# Nanobody mutations against a heavy-metal-associated domain

The target is a heavy-metal-associated domain-containing protein from Erysipelotrichaceae.

Target sequence: MKKILQLRGMMCSCCEVRVANCLRNVPGVSDAGADFHTNQAWIMCIPETSEADLKEAVRQAGYELISIKDPVFH

Starting nanobody, numbered sequentially along the chain: DVQLVESGGGLVNPGGSLRLSCAASGRTERLNAIGWFRQAPGKEREFVVAINVVFPGDDAVSLEGRFTISRDNAKNTVYLQINSLRPEDTAVYYCASTTGPSWRGIDQRSAVDYWGQGTLVTVSS

The two are predicted to dock like this:
């Protein structure tokens, strides 16, 4: 399934790579990408993926997880 | 596993407007952006416009302001409005989509994972 993460703190395209890499390392996440212009990331994940693990991974990369949403195309 | 079907091409007078549609079907949850390239006779296929299809908000990237893009999320469909048409806009317009991690990267032809068959736009001279 795909989920959208609203973040805070991405300031350049290099942050996109860092965020995507840290999210791919979370158990249950198979792929990820990010857009620093809107401070959003997407993940492909299993339903059991822990929100707490996502929040911690983002925080350790230097950013903040604000909310999780569903994608606009299904 | 993703199909893109364009429609709306045709013959128009200079200064006119045209609306193209691209309907996506199949495994559309994999797509991060949908957009348009065009190829004029004797020229290379060039990026025109794209819109993200994963994040809330209507963020888009565009070649120029005459090209307006929108989406209908319920139909998995993207629309290209072309205003103030000129003879140099004559081309085959191809719908394109990407599954890449950065949706804005769709402006590079090499990042496109799926292409439509194209729809011809002819602007009379």
């Amino acid at each position: 399934m795909k989920k959208i993460l609203q973040l805070r703190g991405m300031m350049c395209s290099c942050c996109e790579v860092r965020v995507a890499n840290c999210l791919r390392n979370v158990p249950g996440v198979s792929d990820a990408g990010a857009d620093f212009h809107t401070n959003q990331a997407w993940i492909m994940c299993i339903p059991e993926t822990s929100e707490a693990d996502l929040k911690e991974a983002v925080r350790q990369a230097g950013y903040e997880l604000i909310s999780i949403k569903d994608p606009v195309f299904h | 596993d993703v199909q893109l079907v364009e429609s709306g091409g045709g013959l128009v007078n200079p200064g006119g407007s045209l609306r193209l549609s691209c309907a996506a079907s199949g495994r559309t949850e994999r797509l991060n952006a949908i957009g348009w390239f065009r190829q004029a006779p004797g020229k290379e296929r060039e990026f025109v416009v794209a819109i993200n299809v994963v994040f809330p908000g209507d963020d888009a990237v565009s070649l120029e302001g005459r090209f307006t893009i929108s989406r209908d999320n319920a139909k998995n469909t993207v629309y290209l409005q072309i205003n103030s048409l000129r003879p140099e806009d004559t081309a085959v317009y191809y719908c394109a989509s990407t599954t890449g991690p950065s949706w804005r990267g769709i402006d590079q032809r090499s990042a496109v994972d799926y292409w439509g068959q194209g729809t011809l736009v002819t602007v009379s001279s």

All structures and binding effects described here are predicted by computation, not measured.

## 1. Asn32→Ile + Phe55→His

The binder's Asn32, in CDR1, hydrogen-bonds to target Lys2 and rests against Trp42. Phe55, in CDR2, lies across target Ile4, Asp35, Gln40, Ala41 and Trp42.

The mutant is predicted to bind far more weakly and has no reliable bound structure. Isoleucine lacks a polar side chain and histidine is less hydrophobic than phenylalanine, so either could be responsible.

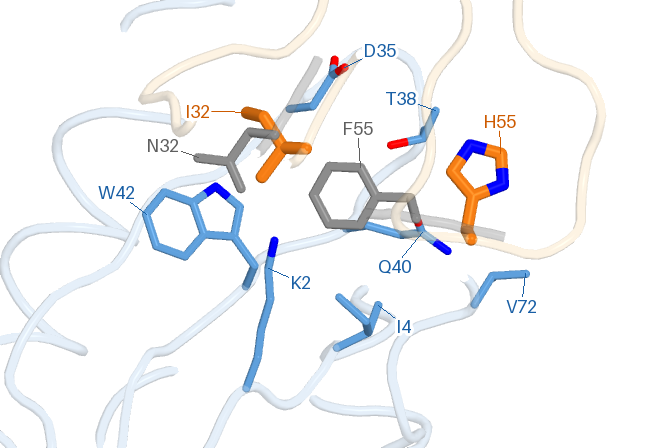
Asn32→Ile + Phe55→His near target Lys2, Ile4 and Trp42, with old side chains gray, new ones orange and target residues blue. Here and below, any dashes link polar atoms that lie close in one sampled model; the description keeps to bonds found in a majority of the models.

## 2. Val53→Asp

Val53, in CDR2, touches target Phe73 and shares a backbone hydrogen bond with it.

This mutation is computed to be very unfavorable, leaving the binding mode uncertain. A charge is probably costly beside that aromatic ring.

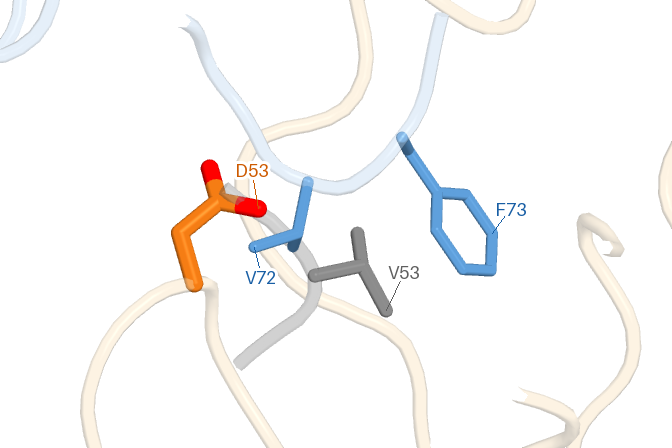
Val53→Asp, overlaid on the baseline pose, with target Val72 and Phe73.

## 3. Gly100→Ala + Arg104→Phe

In CDR3, Gly100 grazes target Trp42, while Arg104 forms a salt bridge with target Asp35 and a hydrogen bond to His37.

The modelled interface deteriorates sharply, and no dependable pose emerges. Phenylalanine can replace neither polar interaction, although alanine may also strain the loop.

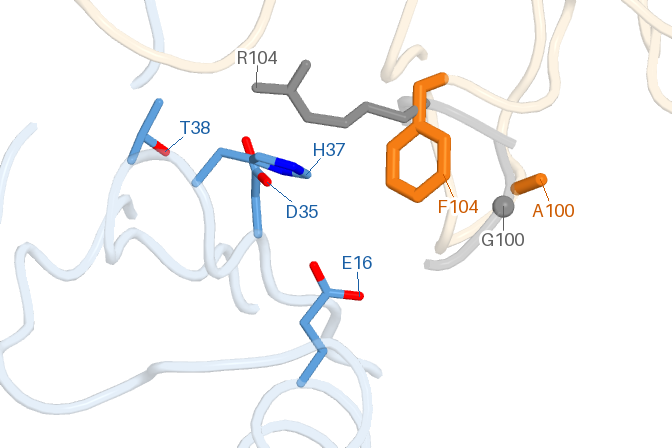
Gly100→Ala + Arg104→Phe with target Glu16, Asp35 and His37.

## 4. Pro56→Glu

Pro56, in CDR2, only brushes target Ile4, Gln40, Lys69 and Val72.

The mutation is predicted to be harmless but no real help, and is not kept. Glu56 forms a salt bridge with target Lys69, while binder Trp103 loses its hydrogen bond to target Asp35. The new bridge may do little more than repay the cost of shedding water.

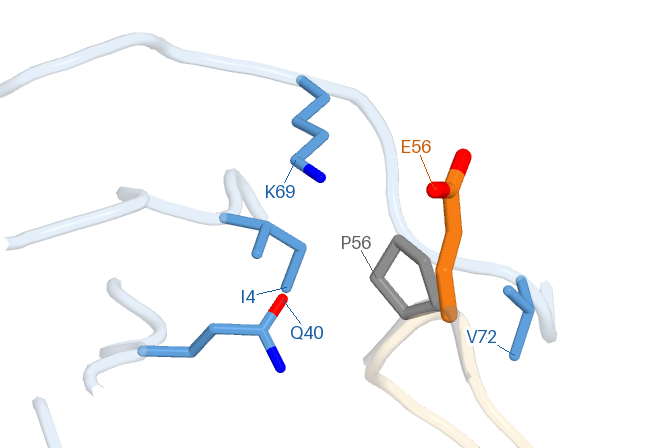
Pro56→Glu with target Ile4, Gln40, Lys69 and Val72.

## 5. Asp59→Gly + Gly100→Asn

Asp59 in CDR2 and Gly100 in CDR3 make only glancing contact, with target Thr38 and Trp42 respectively.

Together the mutations are predicted to be very harmful, and the binder cannot be placed reliably. Such faint contacts do not explain this; altered loop shape might.

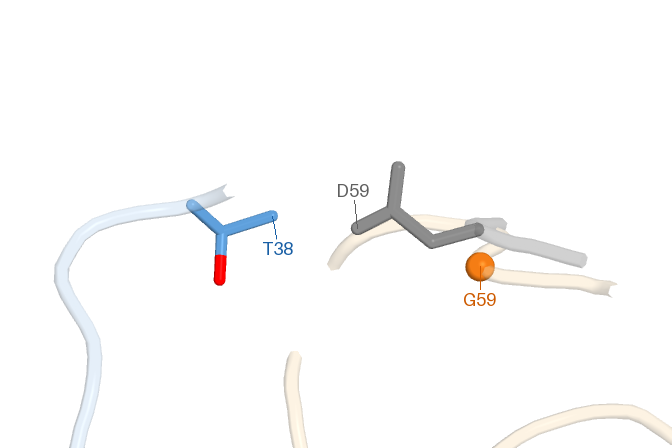
Asp59→Gly beside target Thr38.

## 6. Glu29→Gln + Phe55→His

Glu29, in CDR1, hydrogen-bonds to target Lys2 through its backbone. Phe55 covers the target's strands around Ile4 and Trp42.

Predicted binding is greatly impaired, with no trustworthy pose. Glutamine could keep the backbone bond, so suspicion falls on His55, shared with mutant 1, though it is never tested alone.

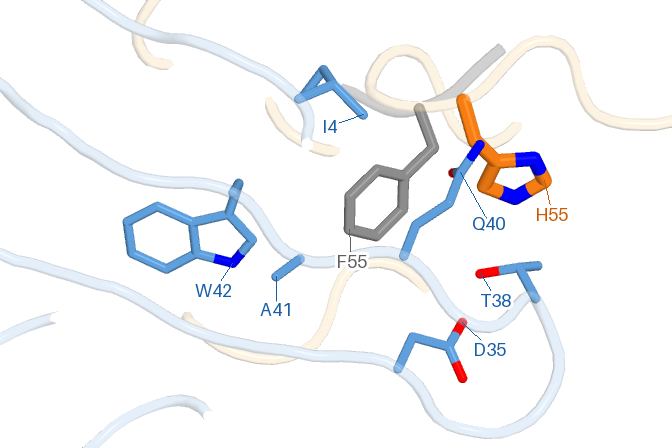
Phe55→His with target Ile4, Asp35, Gln40 and Trp42.

## 7. Val54→Leu + Trp103→Glu

Val54, in CDR2, contacts target Lys2 and Trp42 and pairs its backbone with Val72. Trp103, in CDR3, leans on target Asp35 and hydrogen-bonds to it.

The pair is computed to be highly unfavorable and yields no credible complex. Glu103 would bring like charges together at target Asp35, and leucine's different branching may also fit poorly.

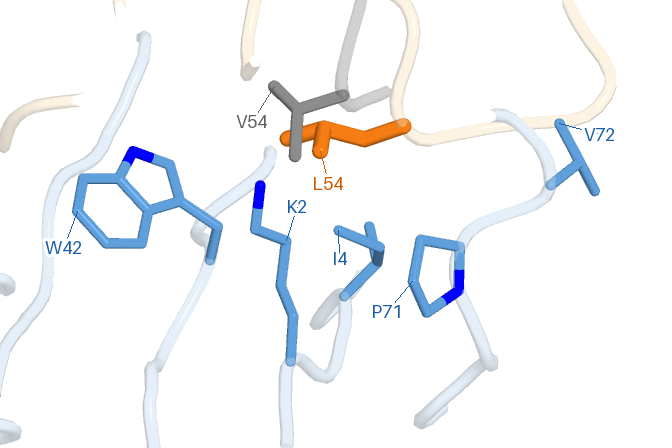
Val54→Leu with target Lys2, Ile4, Trp42 and Val72.

## 8. Pro56→Tyr

The binder's Pro56 sits at the limit of contact with target Ile4, Gln40, Lys69 and Val72.

This mutant is predicted to bind more tightly and becomes the baseline. Tyr56 nestles against target Ile4, Lys69, Asp70 and Val72. Its hydroxyl bonds to the Asp70 backbone, and its own backbone bonds to target Gln40. A ring with a polar tip seems to fill this space in a way that neither proline nor glutamate does.

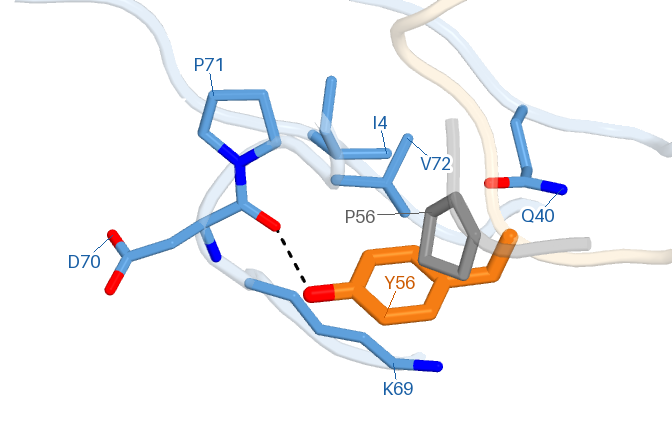
Pro56→Tyr with target Ile4, Gln40, Lys69, Asp70 and Val72.

## 9. Ser102→Thr

Ser102, in CDR3, just reaches Glu16 on a target helix.

Predicted binding is essentially unchanged, so serine stays. Thr102 makes the same marginal contact; one extra methyl group apparently adds too little reach.

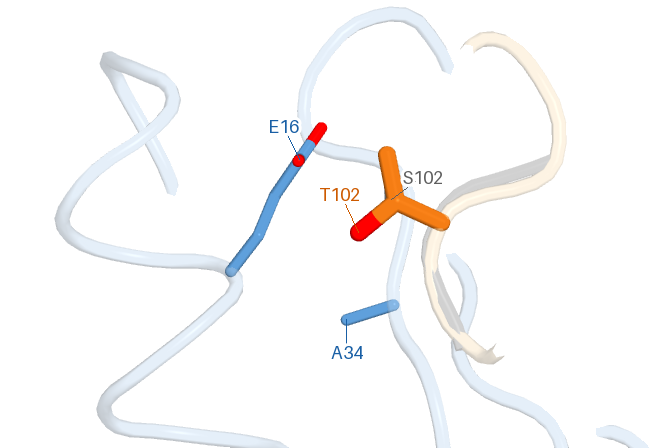
Ser102→Thr with target Glu16 and Ala34.

## 10. Ile34→Ser

Ile34, in CDR1, lies against target Phe73.

The mutation is predicted to impair binding severely, and the pose becomes unreliable. Serine offers the ring little hydrophobic surface, and the smaller side chain may also weaken support for the binder's own loops.

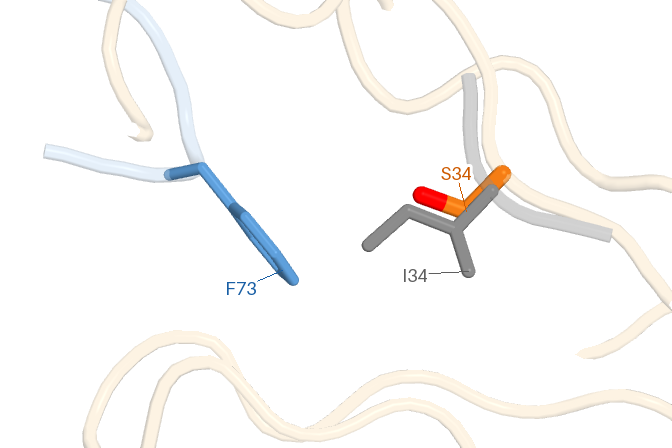
Ile34→Ser, overlaid on the baseline pose, with target Phe73.

## 11. Glu29→Asp + Ser102→Tyr

The binder's Glu29 holds target Lys2 by a backbone hydrogen bond, and Ser102 skims target Glu16.

The modelled interface improves, and both mutations enter the baseline. Asp29 keeps the backbone bond, while Tyr102 lies along the target helix at Glu16, Val17 and Ala20. Framework Asn76 also gains a hydrogen bond to the backbone of target His74. The added helix coverage is the likeliest cause, but neither mutation is isolated.

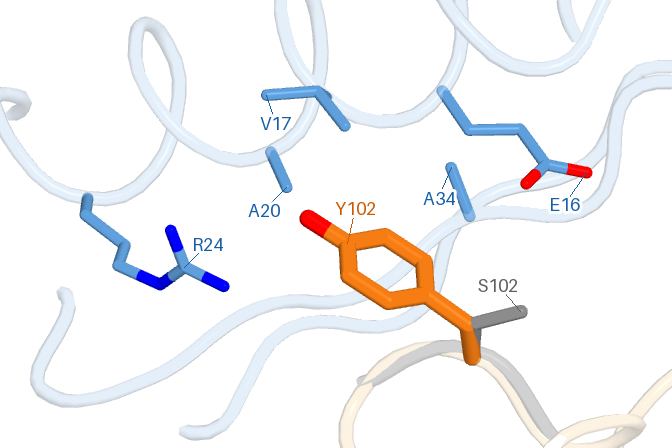
Ser102→Tyr with target Glu16, Val17 and Ala20.

## 12. Tyr56→Glu + Tyr102→Asn

The binder's Tyr56 fills the space by target Ile4, Lys69, Asp70 and Val72, and Tyr102 covers the target helix.

Replacing both is predicted to weaken binding greatly. Glu56 is left with a salt bridge to target Lys69, and Asn102 hardly reaches target Glu16 and Ala34. Binder Pro101 loses its backbone bond to target Ala34, two other hydrogen bonds disappear, and binder Asp59 ends up near the like-charged target Asp35. Losing both rings probably loosens the whole fit.

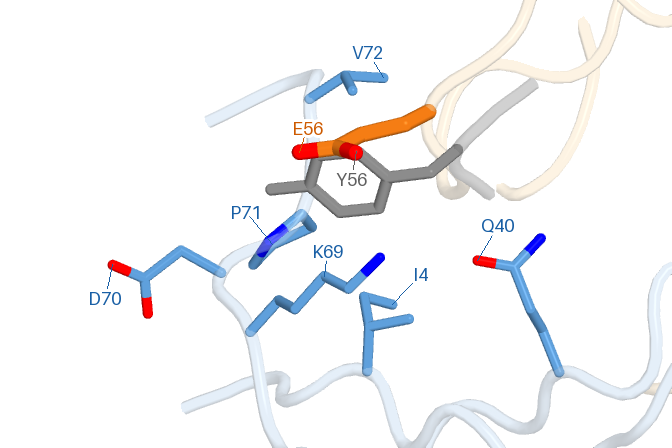
Tyr56→Glu with target Ile4, Lys69, Asp70 and Val72.

## 13. Val54→Tyr + Tyr102→Met

In the baseline, Val54 touches target Lys2 and pairs with the Val72 backbone. Tyr102 rests on target Glu16, Val17 and Ala20.

The combination is computed to be strongly unfavorable. Tyr54 keeps its predecessor's contacts and adds target Ile4 and Trp42, hydrogen-bonding to the latter, but Met102 only grazes target Glu16. Binder Pro101 loses its bonds to target Ala34 and Trp42, and binder Trp103 its bond to target Asp35. The bulkier Tyr54 may displace CDR3, or methionine may fail to anchor it.

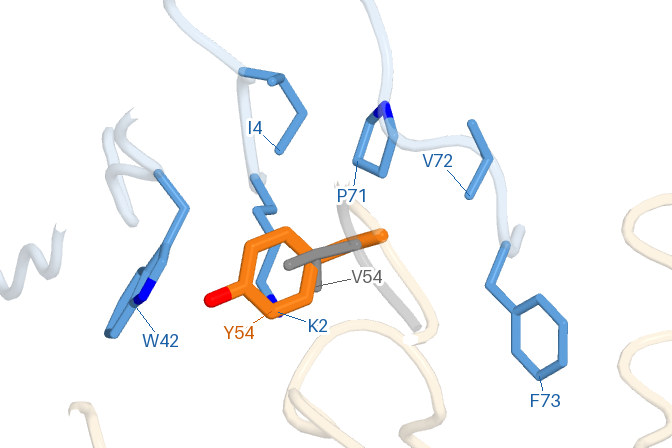
Val54→Tyr with target Lys2, Ile4, Trp42 and Val72.

## 14. Phe55→Asn + Gly100→Asn

The binder's Phe55 spans the target surface from Ile4 to Asp35 and Trp42, while Gly100 makes slight contact with target Trp42.

This mutant is predicted to bind much more weakly, without a well-defined pose. Asparagine cannot supply the broad ring surface at position 55 and may distort CDR3 at position 100. Their effects cannot be separated.

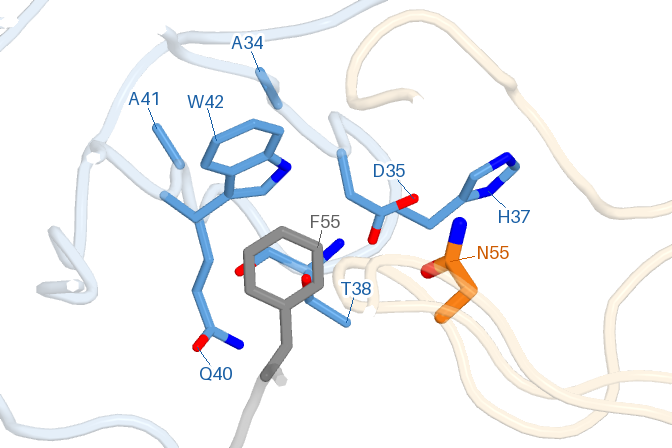
Phe55→Asn, overlaid on the baseline pose, with target Asp35, Gln40, Ala41 and Trp42.

## 15. Val54→Ile + Gly105→Asp

The binder's Val54 meets target Lys2 and the Val72 backbone. Gly105, in CDR3, has no consistent target contact.

The pair is predicted to improve binding and joins the baseline. Ile54 keeps the backbone bond and now fits against target Ile4, Trp42 and Pro71, while Asp105 stays clear of the target. The gain comes although binder Ile34 leaves target Phe73 and binder Trp103 loses its hydrogen bond to target Asp35. Isoleucine plausibly fills more space while keeping valine's branching, though Asp105 could contribute indirectly.

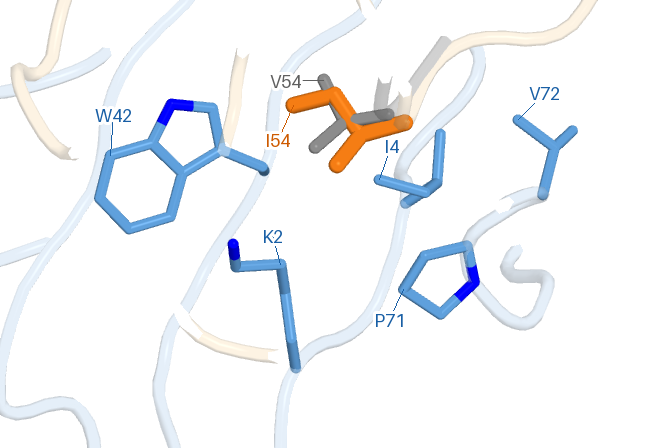
Val54→Ile with target Ile4, Trp42, Pro71 and Val72.

## 16. Arg30→His + Pro101→Gln

Arg30, in CDR1, brushes target Lys2. Pro101, in CDR3, uses its backbone to hydrogen-bond with target Ala34 and Trp42.

The modelled interface deteriorates badly. His30 lightly touches target Lys2 and Met44. Gln101 bonds to target Arg24 and the Ala32 backbone and contacts Trp42, but both original bonds are gone. Binder Asn32, Ile54 and Tyr102 each lose a contact too. Proline's rigidity probably helps position CDR3, although a role for His30 cannot be excluded.

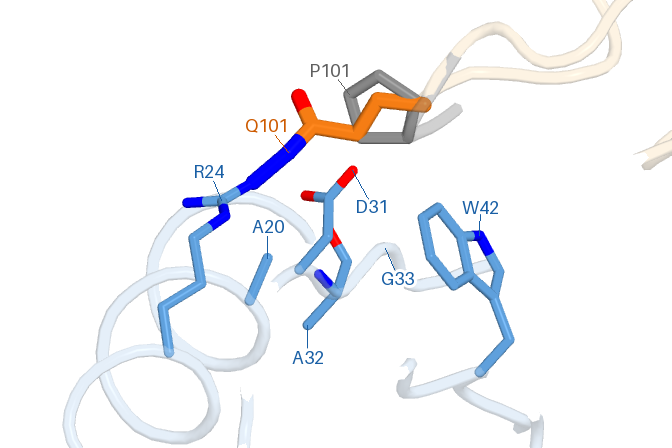
Pro101→Gln with target Arg24, Ala32 and Trp42.

## The resulting design

The best design is mutant 15, carrying Glu29→Asp + Val54→Ile + Pro56→Tyr + Ser102→Tyr + Gly105→Asp. It is predicted to bind far more tightly than the starting nanobody, with a confidently modelled interface.

Final sequence: DVQLVESGGGLVNPGGSLRLSCAASGRTDRLNAIGWFRQAPGKEREFVVAINVIFYGDDAVSLEGRFTISRDNAKNTVYLQINSLRPEDTAVYYCASTTGPYWRDIDQRSAVDYWGQGTLVTVSS

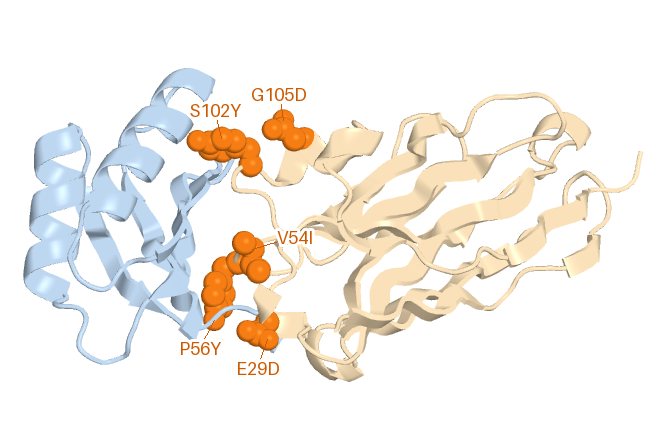
The final complex, with the target pale blue, the binder pale orange and side chains that differ from the start as orange spheres.

## What this target wants

The predictions favor a hydrophobic CDR2 against the target's strands and C-terminal loop: Val53 on target Phe73, Ile54 and Phe55 around target Ile4 and Trp42, and Tyr56 reaching target Lys69 to Val72. A charge at binder position 53 is predicted to be very harmful, whereas glutamate at 56 merely matches proline.

In CDR3, they favor Pro101 for its backbone bonds, a large ring at 102 over the target helix, and Trp103 and positively charged Arg104 beside target Asp35. The Trp103 hydrogen bond appears dispensable. In CDR1, the favored design bonds to target Lys2 through Asn32 and the backbone of residues 29 and 31, and retains Ile34, perhaps mainly for structural support.

Avoid serine at binder position 34 and, on the weaker evidence of paired mutations, polar replacements for Phe55, an acid at 103, or any substitution of Gly100. New polar contacts bring no predicted gain here when they displace aromatic packing or backbone hydrogen bonds.